# Mutating a nanobody against a recombinase family protein from Bacilli

A helical lysine, ringed by binder side chains, is the most distinctive residue of the site on this target, a recombinase family protein from Bacilli. All structures and binding outcomes are computational estimates, and none has been measured.

Target sequence: MIIAYARVSSTDQNVERQIEALKKHGAEKIFVEKKSGVSAIHREEFNHALSFVREGDFFMVEAIDRLGRNYGEVIQTVHTLKEKQVGLMVTSVPLLSEPIGDPL

Starting nanobody, numbered sequentially rather than by an antibody scheme: EVQLVESGGGLVQPGGSLRLSCTTSTSISNIYNQGWYRQAPGKQRELVASIIDDGGITYADSMKGRFTISRDNARNTVFLEMNNLTTEDTAVYYCNALYNVSPGEFDNYWGQGTQVTVSS

That lysine, target K23, initially hydrogen-bonds to binder N33, Y37 and N96. Nearby, CDR3 pairs backbone to backbone with target E28, I30 and V32, along a strand and the loop before it. Each step mutates the parent sequence, the best design so far. Residues are the binder's unless assigned to the target.

## Step 1: I28L, I57K and F106Y

F106 in CDR3 pairs with the backbone of target I30 and rests against target V32, while I28 in CDR1 and I57 in CDR2 make no lasting contact. The variant is a stronger predicted binder than the start and becomes the parent sequence.

Y106 keeps both interactions, and framework L47 now meets target E20. The contacts do not reveal which mutation is responsible.

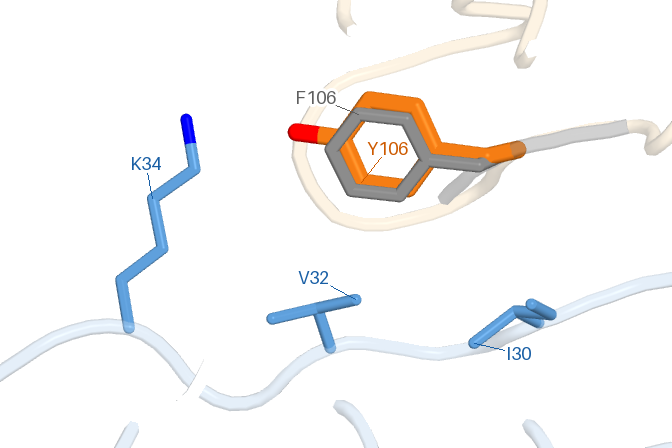
F106Y beside target I30, V32 and K34, with the old side chain gray, the new one orange and target residues blue. Here and below, any dashes link polar atoms that lie close in one sampled model; the text follows the consensus of the predictions, so the two can differ.

## Step 2: E105D and Y106N

E105 in CDR3 forms a salt bridge with target K29 and lies against target F31, while Y106 covers target V32. The calculations suggest poorer binding, and the parent sequence stays.

D105 preserves the glutamate's contacts. N106 keeps the backbone pairing but leaves target V32, and Y32 loses target E16. Reduced hydrophobic packing is a plausible cause, though neither mutation is tested alone.

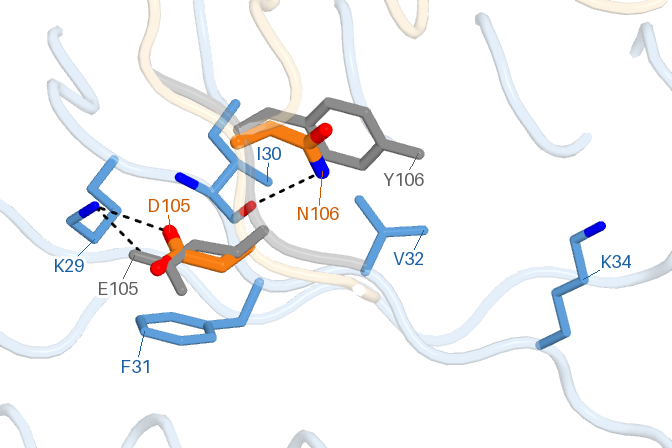
E105D and Y106N with target K29, I30, F31 and V32.

## Step 3: L98V and D107T

In CDR3, L98 leans on target K23 and D107 forms a salt bridge with target K29. The predicted effect on binding is strongly unfavorable, and both mutations are dropped.

V98 touches target I19 and K23, but N33 loses its hydrogen bonds to target E16 and K23. T107 offers target K29 only a hydrogen bond. Either the lost charge or the disturbed helix contacts could account for the result.

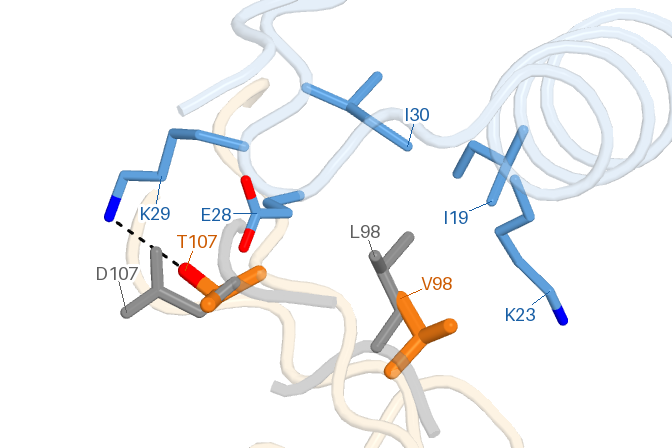
L98V and D107T with target I19, K23 and K29.

## Step 4: L98R

Arginine replaces the leucine that lies against target K23. This mutation is expected to weaken binding greatly and is not kept.

No reliable bound arrangement emerges. A long cationic side chain probably fits poorly in a snug space beside a lysine.

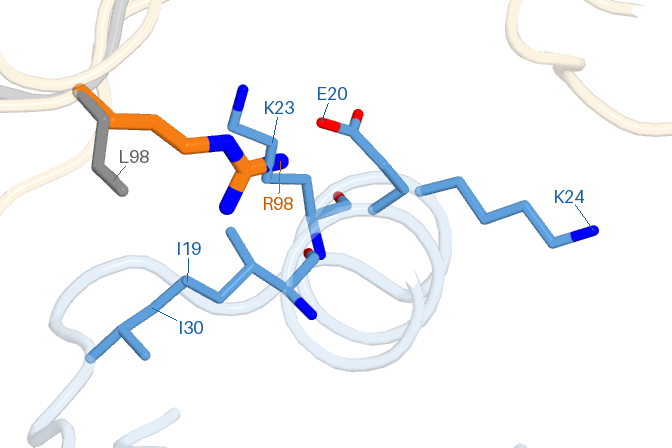
L98R overlaid on the parent pose, near target I19, E20 and K23.

## Step 5: Y32H, S50R and L98V

Y32 in CDR1 rests on target E16 and hydrogen-bonds to it, S50 in CDR2 grazes target E20, and L98 contacts target K23. Modeling suggests a large loss of affinity, so the parent sequence stands.

R50 gains a salt bridge to target E20 and H32 keeps the hydrogen bond, but the binder shifts and V98 meets target I19 instead of K23. L98V, shared with step 3, is a suspect but is not isolated.

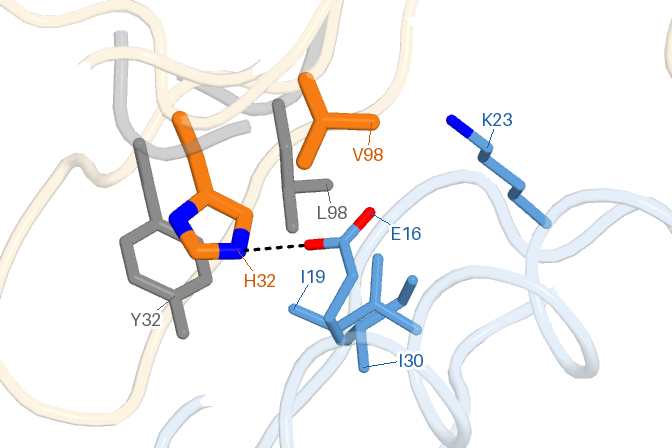
Y32H and L98V with target E16, I19 and K23.

## Step 6: S50Y, I52F and N96A

S50 and I52 in CDR2 only brush target E20 and E16, respectively, whereas N96 in CDR3 hydrogen-bonds to target K23. Set against the parent sequence, the variant is a far weaker predicted binder and is discarded.

F52 settles against target E16 and Y50 adds little. Target K23 loses its hydrogen bonds from positions 96 and 33, which likely costs more than the new packing returns.

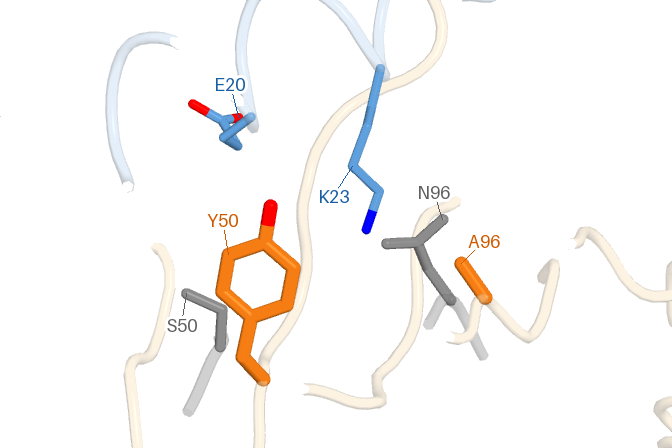
N96A and S50Y with target E20 and K23.

## Step 7: N108Y

N108, late in CDR3, hydrogen-bonds to the backbone of target A27 and pairs with that of target E28. Evaluating the mutation suggests much poorer binding, and asparagine stays.

The variant cannot be placed on the target with confidence. Tyrosine is probably too bulky to stand in for a small amide against this loop.

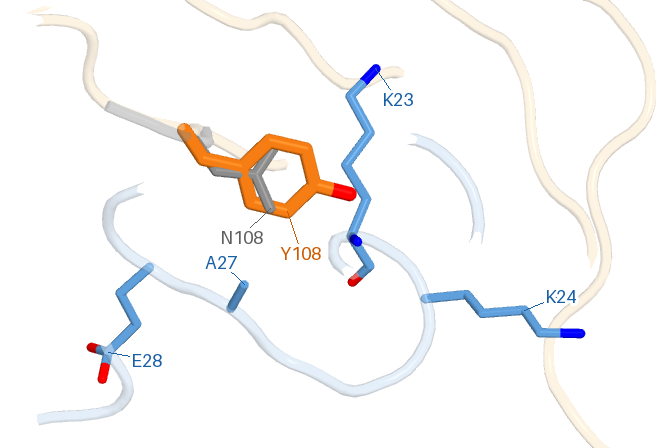
N108Y overlaid on the parent pose, near target K23, A27 and E28.

## Step 8: L98P

Proline replaces the leucine next to target K23. The computed effect on binding is strongly unfavorable, and leucine is retained.

There is no dependable model of the contacts. Proline removes a backbone NH and constrains the chain, so it may distort the base of CDR3.

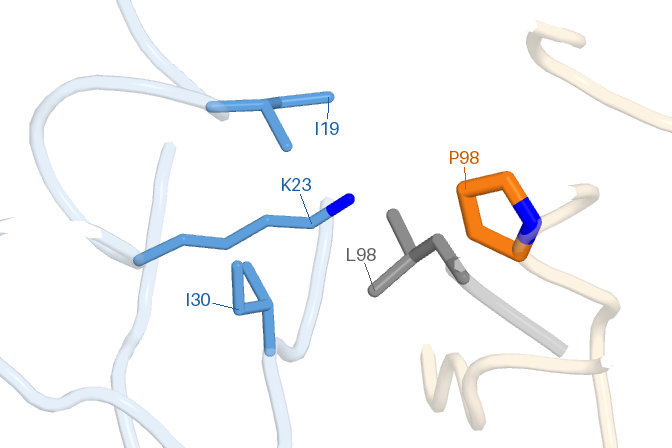
L98P with target I19, K23 and I30.

## Step 9: V101L, G104R and D107E

Within CDR3, V101 skims target K29, G104 pairs with the backbone of target V32, and D107 bridges to target K29. These mutations are expected to weaken binding sharply, and none is kept.

L101 has no stable contact, E107 keeps the salt bridge, and R104 adds contacts with target V32, E33, K34 and E45. However, E105 now sits near the like-charged target E45, and several helix contacts disappear, which may outweigh the additions.

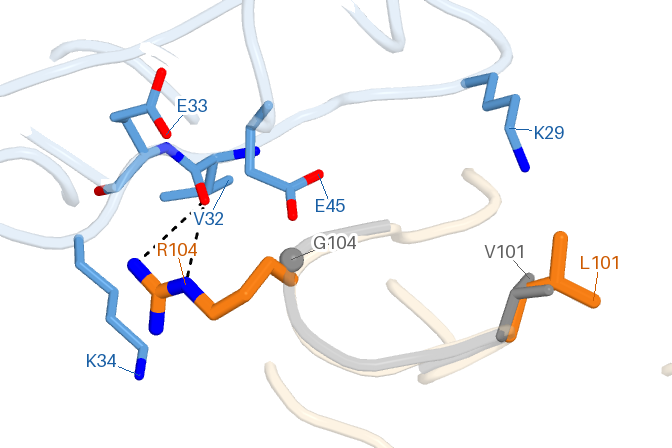
G104R and V101L with target K29, V32, E33, K34 and E45.

## Step 10: S102R

S102, in the middle of CDR3, has no persistent contact with the target. Modeling suggests that the binder gains affinity, and S102R enters the parent sequence.

R102 forms a salt bridge with target E45 and both hydrogen-bonds to and lies against target H48, although N33 loses its bond to target E16. Arginine's length and charge apparently let it reach another helix without disturbing the strand pairing.

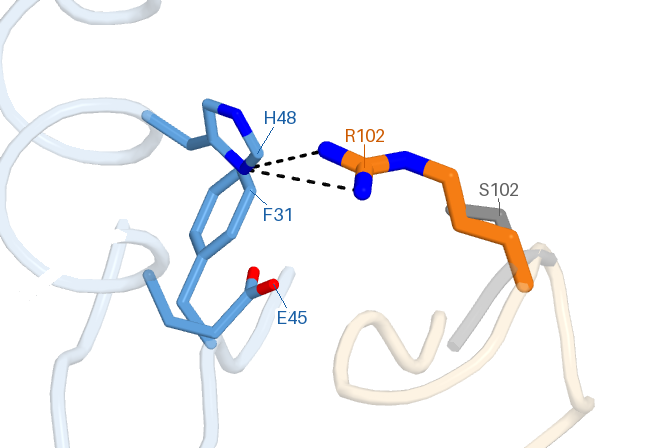
S102R with target F31, E45 and H48.

## Step 11: L98F and Y106I

L98 sits against target K23, and Y106 against target V32. The variant is predicted to bind far more weakly than the parent sequence and is set aside.

F98 spreads over target I19, K23 and I30, and I106 touches target I19 and V32. Meanwhile, hydrogen bonds from Y32 to target E16 and from N108 to target A27 vanish. The larger ring at position 98 may displace its neighbors, but Y106I could also contribute.

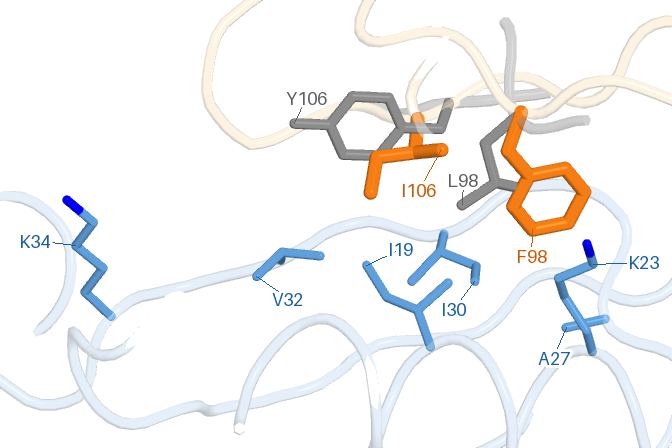
Y106I and L98F with target I19, K23, I30 and V32.

## Step 12: N33R and N108R

N33 in CDR1 hydrogen-bonds to target K23, and N108 holds the backbone of target A27 and E28. The calculations point to much poorer binding, leaving the parent sequence unchanged.

No trustworthy complex is obtained. Both arginines would bring bulk and positive charge near target K23, a likely source of repulsion.

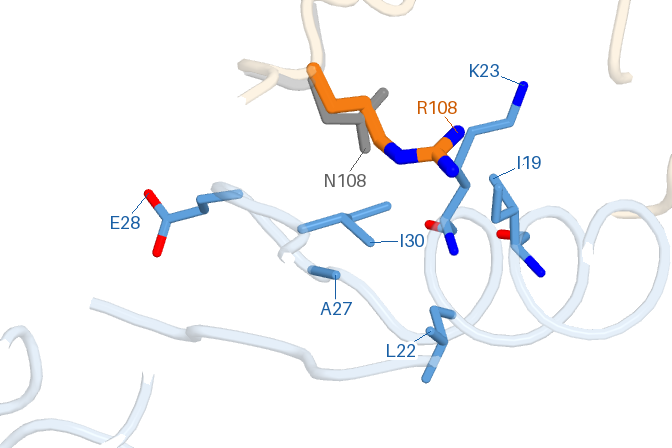
N108R overlaid on the parent pose, near target K23, A27 and E28.

## Step 13: Q34M and R102S

Q34 in CDR1 makes no regular contact, while R102 engages target E45 and H48. The predicted effect on binding is roughly neutral, and the parent sequence keeps Q34 and R102.

Neither new residue holds the target, but N33 regains its bond to target E16. That bond or M34 may compensate, or the arginine may matter less than step 10 implies.

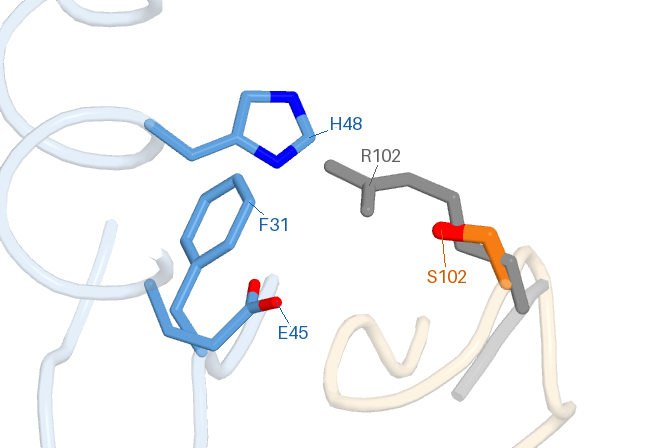
R102S with target F31, E45 and H48.

## Step 14: Y32L, N96F and N108E

Y32, N96 and N108 hydrogen-bond to target E16, K23 and the A27 backbone, respectively. Replacing them is expected to weaken binding severely, and the variant is dropped.

Its position on the target is unresolved. Losing several polar anchors together is a reasonable explanation, although their shares cannot be separated.

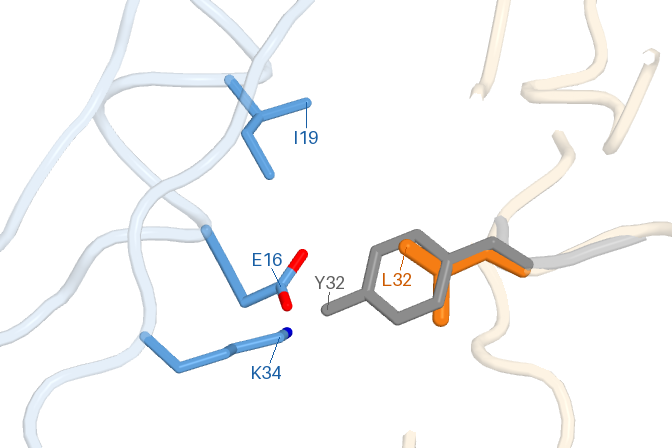
Y32L overlaid on the parent pose, near target E16, I19 and K34.

## Step 15: G104L, Y106L and D107S

G104 and Y106 pair with the target strand at V32 and I30, and D107 pairs its charge with target K29. Modeling suggests that the binder loses affinity, so these mutations are not carried forward.

The backbone pairing survives, and L104 adds packing against target V32, K34 and E45. S107 reduces the salt bridge to a hydrogen bond. The missing charge, aromatic ring or glycine flexibility could each be responsible.

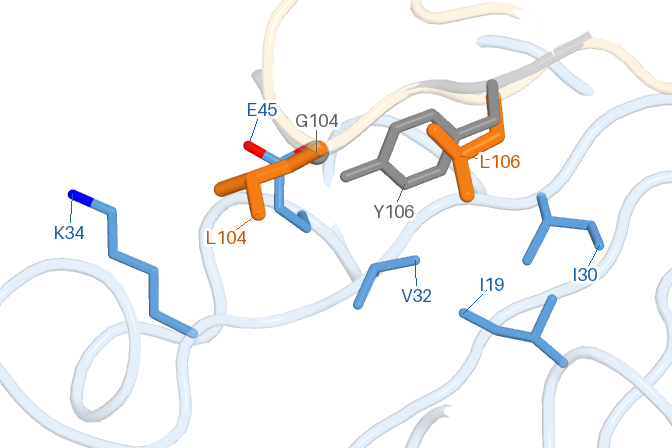
Y106L and G104L with target I30, V32, K34 and E45.

## Step 16: N33L and N100T

N33 hydrogen-bonds to target K23, while N100 in CDR3 has no steady partner. The variant is a stronger predicted binder than the parent sequence and replaces it.

L33 trades that bond for packing against target E16 and I19. Y32 moves from target E16 to V15, and Y37 gains a hydrogen bond to target E16. T100 makes no stable contact, so better nonpolar coverage of the helix is the likelier reason, though L33 is not tested alone.

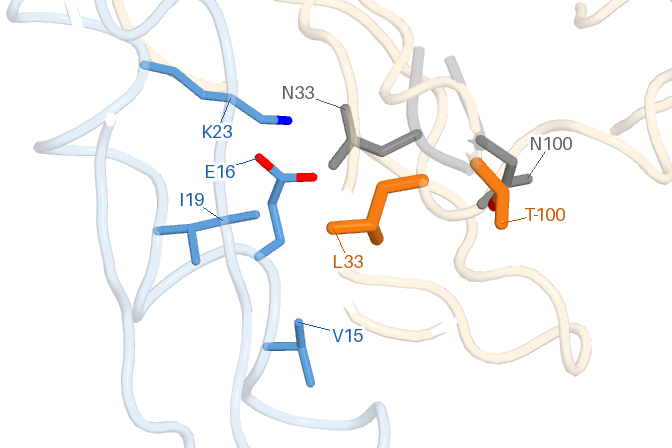
N33L and N100T with target V15, E16, I19 and K23.

## The design carrying I28L, N33L, I57K, N100T, S102R and F106Y

The step 16 variant is the best overall. It has a confidently modeled interface and is predicted to bind far better than the start.

Final sequence: EVQLVESGGGLVQPGGSLRLSCTTSTSLSNIYLQGWYRQAPGKQRELVASIIDDGGKTYADSMKGRFTISRDNARNTVFLEMNNLTTEDTAVYYCNALYTVRPGEYDNYWGQGTQVTVSS

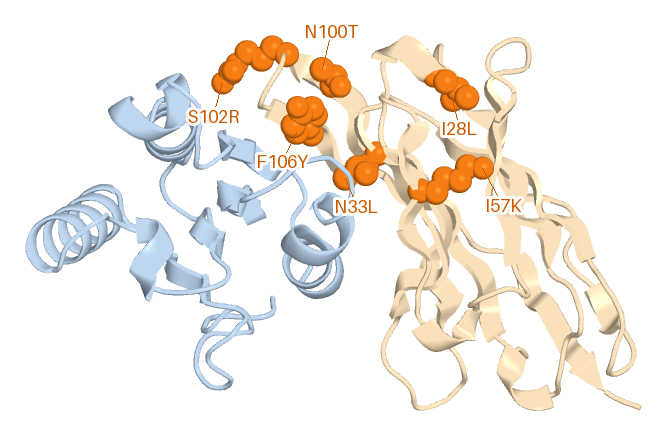
The whole final complex, with the target pale blue, the binder pale orange and side chains that differ from the start as orange spheres.

## What the target wants from a binder

The predictions favor a CDR3 that pairs with the target backbone through positions 104, 106 and 108. The preferred side chains are glycine at 104, an aromatic ring at 106 over target V32, and asparagine at 108, with acidic E105 and D107 beside target K29. Most of these preferences rest on combined mutations.

Around target K23, the predictions favor a small hydrogen-bonding amide at 96 and leucine at 98, supported by framework Y37 and W110. Leucine at 33 appears to suit the helix surface at target E16 and I19. Arginine at 102 complements target E45 and H48, although it may be dispensable.

The predictions argue against arginine near target K23, proline at 98, large residues at 108 and removal of the amide at 96. Every variant lacking L98 fares much worse, and added contacts alone are a poor guide to predicted affinity.